# Mutating a nanobody against a Weissella STAS-like domain-containing protein

The target was a STAS-like domain-containing protein from Weissella: MKEQVIKLFEILGKEKGLDQHDGEIIHEIIATNIKNQTKSIVDFSGLSVIPSFFINHAIGQLYSEYSSNTLNDYVSFDVDTLTPTQIKQIKIAMSIARTQLSSEELDADER

The starting nanobody, numbered sequentially rather than by an antibody scheme: EVQLVESGGGVVQPGGSLRLSCVASRITIGDNVMAWYRQTPGNQRDWLATITRRDRTYYADSVKGRFTVSRDNAKNTVYLQMNSLRPEDTALYYCRDLVTNYWGQGTLVTVSS

All structures and binding changes described here were predicted by computation, and none was observed in an experiment.

## Candidate 1: R56S/Y58R/R96M/N101D

The predicted effect of R56S/Y58R/R96M/N101D was highly unfavorable for binding. In the starting binder, Y58 in CDR2 lay against the target's helical residues H21, E24 and I25 and hydrogen-bonded to E24, while R96 in CDR3 formed a salt bridge with target E10. Binder R56 and N101 only grazed target E24 and Q4, respectively.

The mutant had no reliable binding pose. Losing the aromatic packing and the charge pair was a plausible cause, though the four mutations could not be separated. The starting design remained the parent.

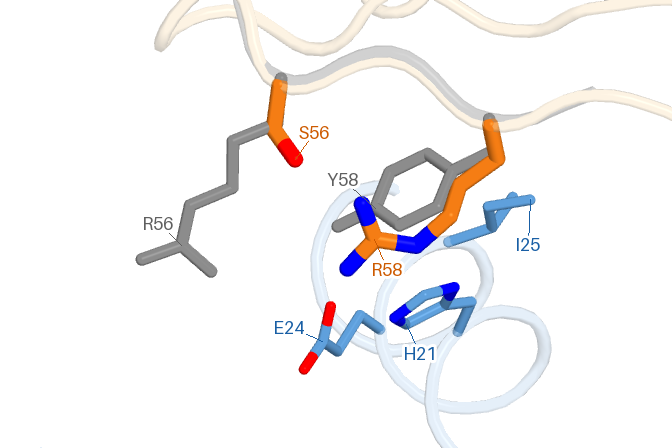
Y58R and R56S laid onto the parent's pose near target H21, E24 and I25, with old side chains in gray, new ones in orange and target residues in blue. In every panel, a dashed line is a polar contact in that particular model; the text counts only contacts that most of the models share.

## Candidate 2: N32Y

The binder bearing N32Y was predicted to engage the target far less tightly than the parent did. Binder N32, in CDR1, had no consistent contact with the target, and the tyrosine version could not be placed with confidence. The contacts did not explain so large a loss, and the parent was kept.

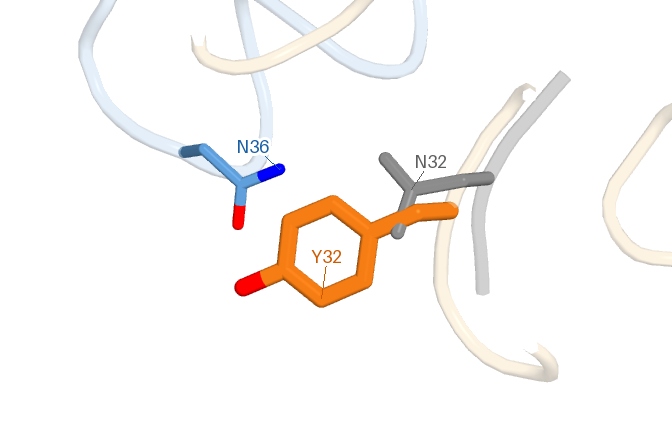
Binder N32Y beside target N36.

## Candidate 3: T50N/Y58V

Introduced into CDR2, T50N/Y58V gave a predicted affinity that was severely compromised. Binder T50 and Y58 had both rested against target I25, with the tyrosine also reaching H21 and E24. No dependable complex emerged for the mutant. Asparagine is a more polar neighbor for isoleucine, and valine lacks tyrosine's reach and hydroxyl, so either could have spoiled this patch. Both were dropped.

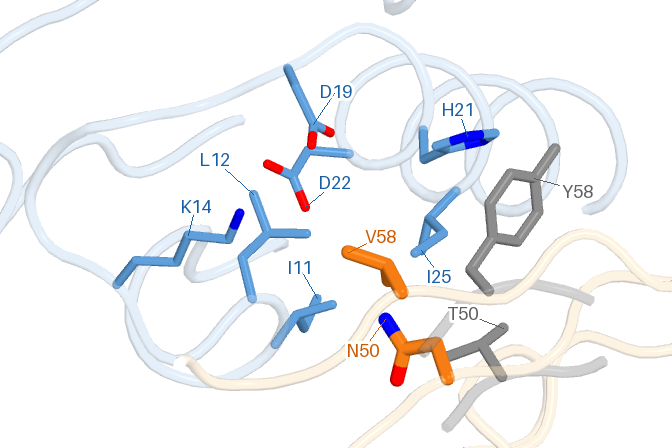
Y58V and T50N with the surrounding target residues, including I11, L12, H21 and I25.

## Candidate 4: Y58F/L98P

Y58F/L98P greatly weakened computed affinity for the target. In the parent, CDR3 residue L98 nestled against target I11 and I29, and its backbone hydrogen-bonded to target Q4. Proline shortens that hydrophobic reach and constrains the loop, while phenylalanine at binder position 58 keeps the ring but gives up the hydroxyl, the likely partner of target E24. Either loss may have mattered, but the mutant's pose was too uncertain to tell. The parent stayed.

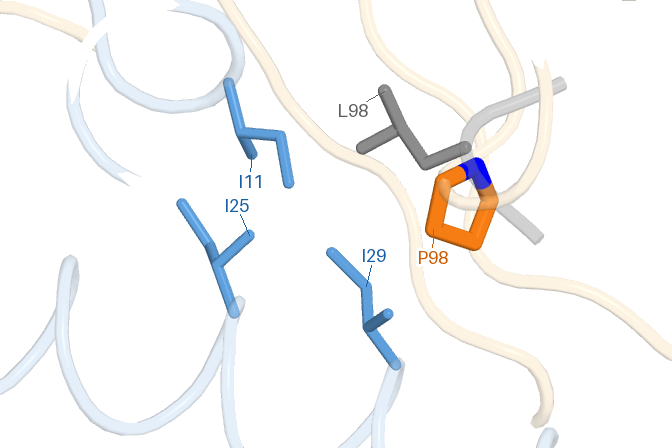
L98P near target I11, I25 and I29.

## Candidate 5: R53A/R56K

With R53A/R56K on the binder, predicted binding went up relative to the parent. R53 in CDR2 had hydrogen-bonded to target T32, but it also held a positive charge near target K35. Alanine removed that charge and merely brushed T32. Binder K56 formed a salt bridge with target E28, where the arginine had only skimmed E24, and the unchanged binder R54 gained salt bridges with target E28 and E65.

The loop's positive charges seemed better matched to the target's acidic residues, although neither mutation could be credited alone. This candidate became the parent.

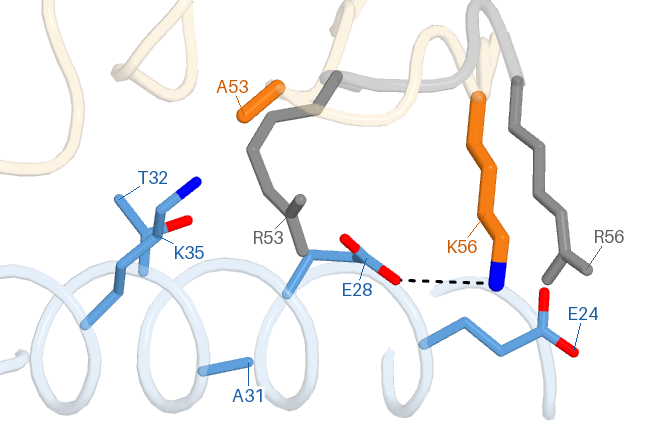
R53A and R56K with target E24, E28, T32 and K35.

## Candidate 6: T52F

T52F appeared to impair modelled binding severely. The small threonine in CDR2 had sat directly against target E28, the glutamate that binder R54 and K56 now paired with. No convincing pose was found with phenylalanine, suggesting too little room for a bulky ring against this helix. The mutation was discarded.

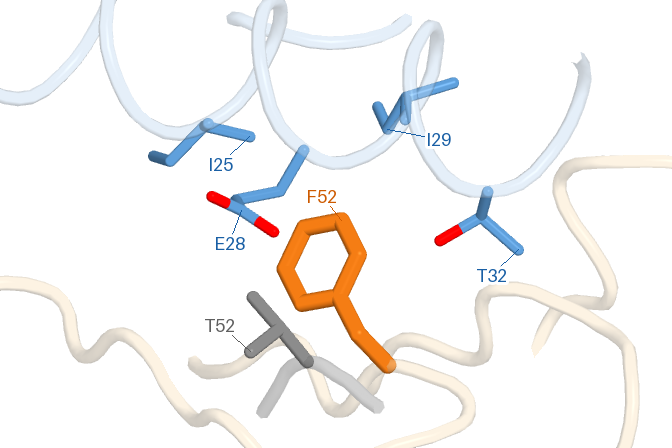
T52F alongside target I25, E28, I29 and T32.

## Candidate 7: A53I/Y58I/L98P/N101D

For A53I/Y58I/L98P/N101D, the computed effect on binding was strongly unfavorable. The binder settled into a shifted pose. Its I53 leaned more fully on target T32 than alanine had, and its I58 contacted target L12, H21 and I25 but no longer E24. Binder P98 kept target I11 and lost I29, while D101 gave up the faint contacts with target Q4 and V5.

The framework contacts moved too. Binder Y37 switched its hydrogen bond from the backbone of target I11 to that of E10, and binder W47 left target I25 for L12 and G13. In CDR2, R54 lost its salt bridge to target E65. The new contacts apparently did not make up for the old ones, and the parent was retained.

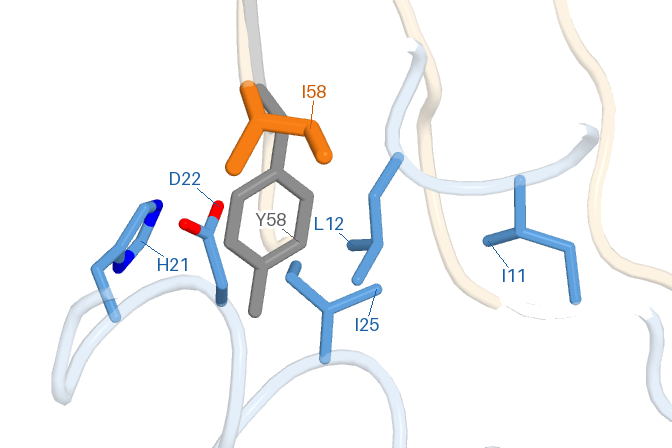
Y58I near target L12, H21 and I25, with the parent laid onto the new pose.

## Candidate 8: L98S

The binder carrying L98S was expected to hold the target less tightly than the parent did. Leucine had spanned target I11 and I29, whereas serine reached only I29. Two hydrogen bonds appeared, from the binder's S98 backbone to target Q4 and from binder N101 to the backbone of target V5. They seemed a poor trade for a hydrophobic side chain covering both isoleucines, and L98 stayed.

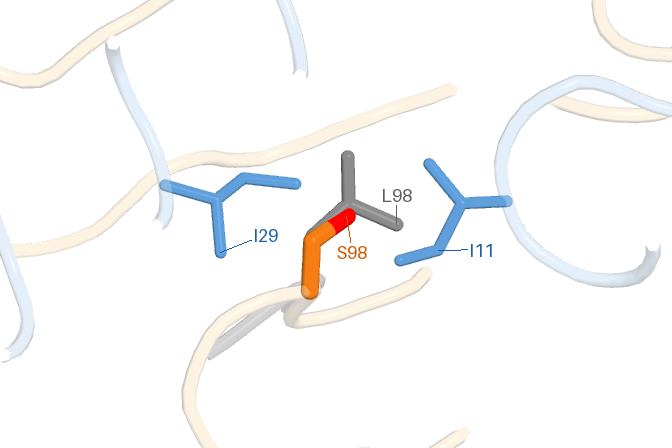
L98S with target I11 and I29.

## Candidate 9: R96L/L98G

Placed in CDR3, R96L/L98G left predicted affinity badly compromised. Leucine could not replace the salt bridge from binder R96 to target E10, and glycine had no side chain to lay against target I11 and I29. The binding mode became uncertain, plausibly because two neighboring anchors had gone at once. Neither mutation was kept.

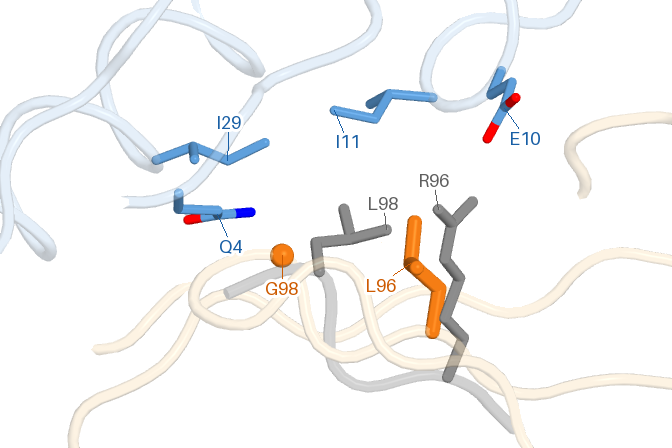
L98G and R96L near target Q4, E10, I11 and I29.

## Candidate 10: R54Y/K56Y/Y58W/R96K

R54Y/K56Y/Y58W/R96K sharply weakened predicted affinity. The tyrosines removed the CDR2 charges that had paired with target E28 and E65. Tryptophan enlarged the ring that had fitted against target H21, E24 and I25, and lysine shortened the binder's reach toward target E10. With no trustworthy structure for the mutant, lost charge pairing and poor fit both remained possible causes. The parent was unchanged.

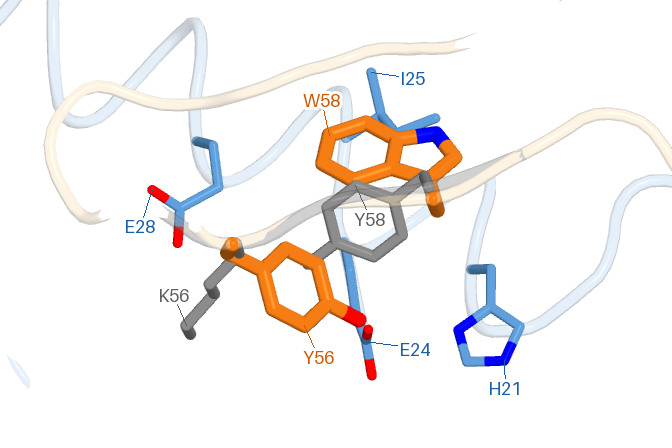
Y58W and K56Y laid onto the parent's pose beside target H21, E24, I25 and E28.

## Candidate 11: R96K/N101D

With R96K/N101D on the binder, computed binding went down against the parent. Lysine kept the positive charge at position 96, yet the salt bridge with target E10 faded to a marginal contact. Binder D101 put a negative charge near that same glutamate, where asparagine had lightly touched target Q4 and V5. Both the loss of arginine's longer, forked side chain and the added repulsion may have contributed. The pair was set aside.

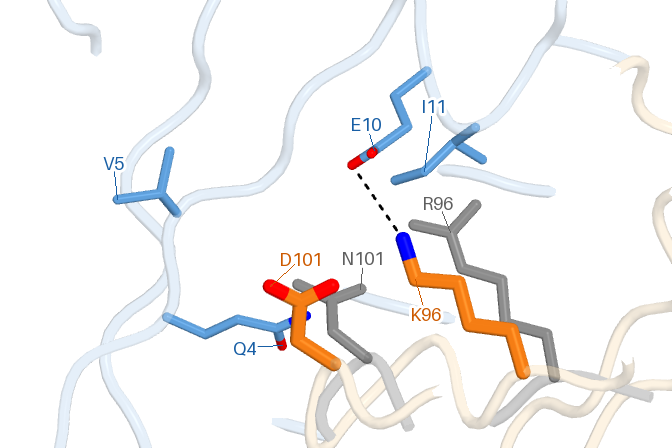
R96K and N101D with target Q4, V5, E10 and I11.

## Candidate 12: V99A

V99A appeared to impair binding in the prediction. This CDR3 position kept its backbone hydrogen bond to target Q4, but alanine lost valine's packing against target T32. The salt bridge from binder K56 to target E28 also disappeared. Position 99 seemed to need a side chain long enough to reach the helix, and the parent was kept.

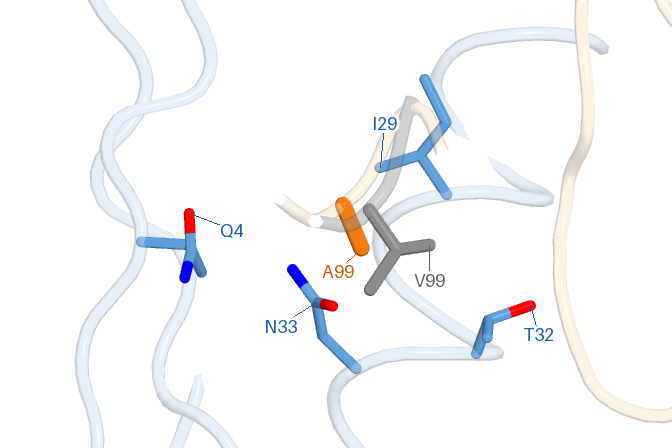
V99A near target Q4, I29, T32 and N33.

## Candidate 13: N101T

The modelled effect of N101T was unfavorable for binding. At the edge of the interface, the CDR3 asparagine had grazed target Q4 and V5, and threonine grazed only Q4. So small a difference in contacts did not really account for the result. N101 was retained.

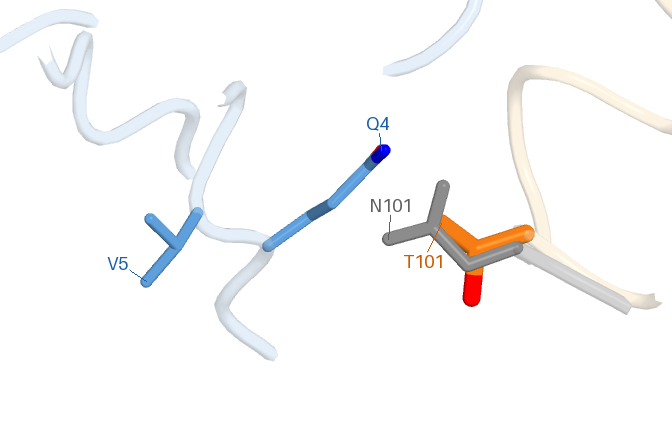
N101T beside target Q4 and V5.

## Candidate 14: T100H

The binder bearing T100H was predicted to engage the target about as tightly as the parent did. T100 in CDR3 had no lasting contact with the target, and histidine only just reached target K2. The position seemed to contribute little to the interface, and the mutation was not carried forward.

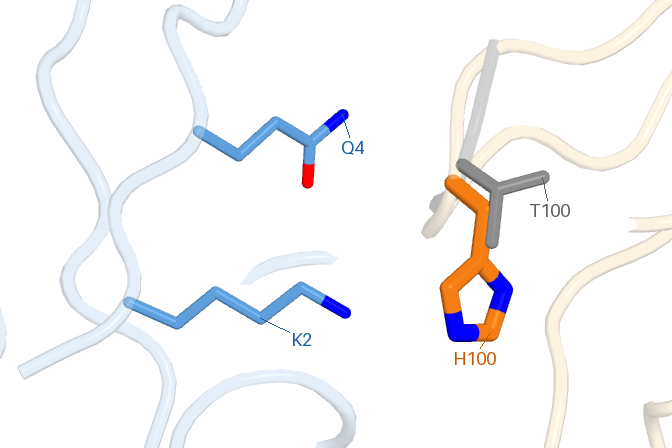
T100H with target K2 and Q4.

## Candidate 15: T52F/A53V/R96D/V99P

Introduced together, T52F/A53V/R96D/V99P gave a computed affinity far below the parent's. No clear pose emerged, and there were several suspects. T52F, next to target E28, had already been damaging alone. R96D reversed the charge facing target E10, and V99P constrained a backbone that had hydrogen-bonded to target Q4. Any effect of A53V near target T32 was hidden among these. All four were dropped.

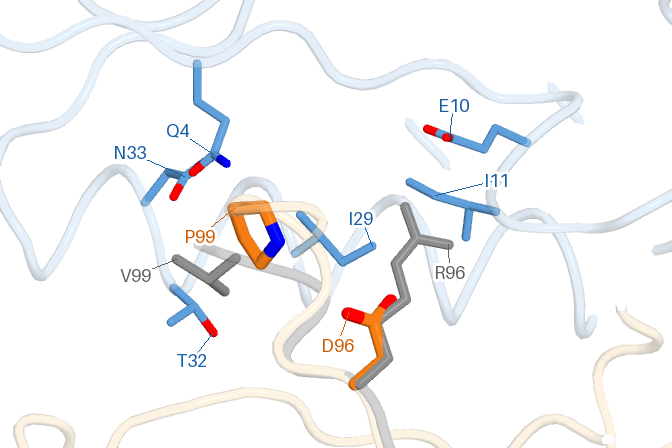
V99P and R96D laid onto the parent's pose near target Q4, E10, I29 and T32.

## Candidate 16: V99N

V99N improved predicted affinity for the target. Asparagine preserved valine's packing against target T32 and, in place of the backbone hydrogen bond to target Q4, made hydrogen bonds to target N33 and the backbone of target I29. Binder N101 picked up a hydrogen bond to Q4.

The amide probably suited this spot because it had the reach that alanine lacked and could also engage polar groups on the helix, which valine's side chain could not. This became the parent, now carrying R53A/R56K/V99N.

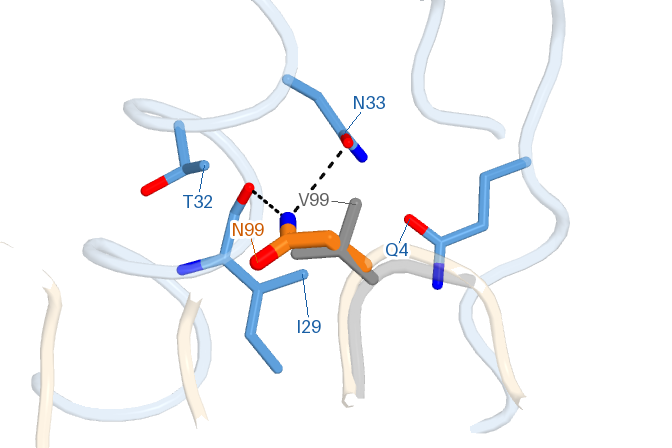
V99N among target Q4, I29, T32 and N33.

## Candidate 17: T52V

With T52V on the binder, predicted binding was essentially flat against the parent. Valine is close to threonine in size and shape, and it rested on target E28 as threonine had. Binder R54 lost its salt bridges to target E28 and E65, and binder N101 lost its hydrogen bond to target Q4, which suggested that those links were not indispensable. The parent stayed.

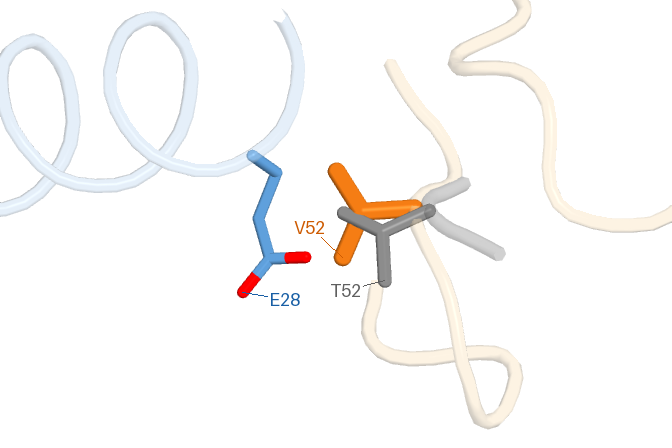
T52V against target E28.

## Candidate 18: G30S/N32Y/T52S/T100L

G30S/N32Y/T52S/T100L appeared to improve modelled binding. Binder S52 still sat against target E28 and added a hydrogen bond to it. Positions 30 in CDR1 and 100 in CDR3 made no regular target contact before or after, and binder Y32 skimmed target T32 and N36 as the parent's asparagine had. Binder T50 lost its packing with target I25, and binder N101 its hydrogen bond to target Q4.

A small hydroxyl side chain suits a neighboring carboxylate, but T52S was never tested alone, so the gain belonged to the set. N32Y had been very harmful by itself in the starting design, so its effect apparently depended on the surrounding sequence in a way the contacts did not reveal. All four mutations were carried forward.

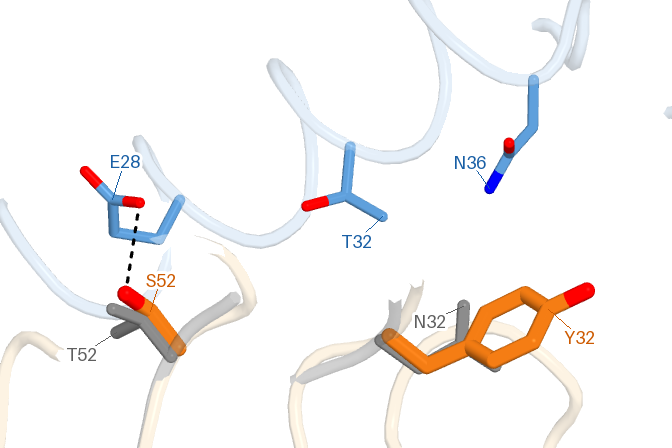
Binder T52S and N32Y with target E28, T32 and N36.

## Candidate 19: R54Y/N99G

The expected effect of R54Y/N99G on binding was very unfavorable. Tyrosine removed the CDR2 charge that had paired with target E28 and E65. Glycine removed the CDR3 side chain that had lain against target T32 and hydrogen-bonded to N33 and the I29 backbone. The mutant could not be positioned reliably, perhaps because both loops lost their grip together. The parent was kept.

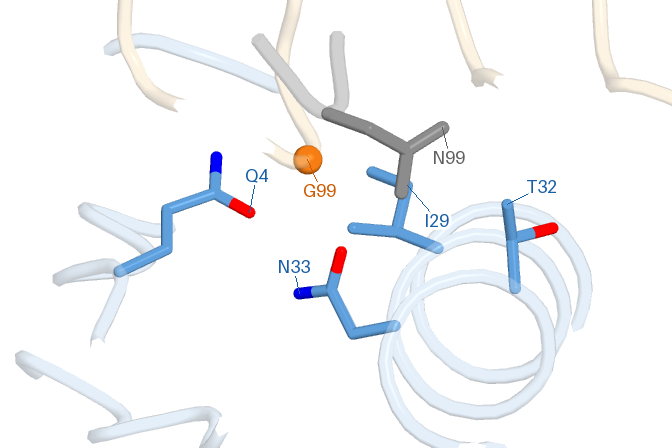
N99G near target Q4, I29, T32 and N33.

## The resulting design and what the target favored

Candidate 18 was the best design overall, with predicted binding far better than that of the starting nanobody. It carried G30S/N32Y/T52S/R53A/R56K/V99N/T100L.

Its sequence: EVQLVESGGGVVQPGGSLRLSCVASRITISDYVMAWYRQTPGNQRDWLATISARDKTYYADSVKGRFTVSRDNAKNTVYLQMNSLRPEDTALYYCRDLNLNYWGQGTLVTVSS

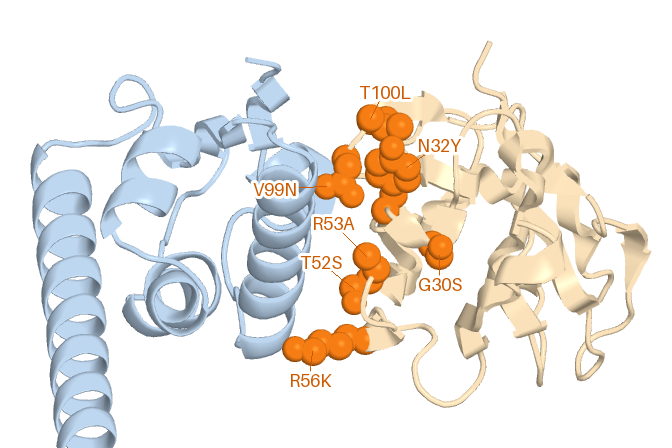
The whole final complex, with the target in pale blue, the binder in pale orange and side chains that differ from the start as orange spheres.

The predictions favored hydrophobic cover over target I11, I25 and I29. Binder L98 spanned I11 and I29, and serine was an inferior substitute. Binder Y58 covered target H21, E24 and I25, and every candidate that replaced it fared much worse, though always alongside other mutations. Three untested binder residues completed the patch: V33 on target E28 and I29, W47 on I25, and Y37 hydrogen-bonded to the I11 backbone.

Around that patch, the predictions favored positive charges facing the target's glutamates, with binder R96 at E10, K56 at E28, and R54 at E28 and E65, although the R54 bridges could lapse without an evident cost. They also favored a small residue at binder position 52, where serine could hydrogen-bond to target E28, and asparagine at 99 to reach target T32, N33 and the I29 backbone.

The things to avoid, by the same predictions, were a bulky ring at binder position 52, trimmed side chains at 98 or 99, and threonine at 101. Combined mutations also argued, less directly, against proline at 98 or 99, replacing R96, and placing like charges together, whether a positive residue at binder position 53 near target K35 or a negative one at 101 near target E10.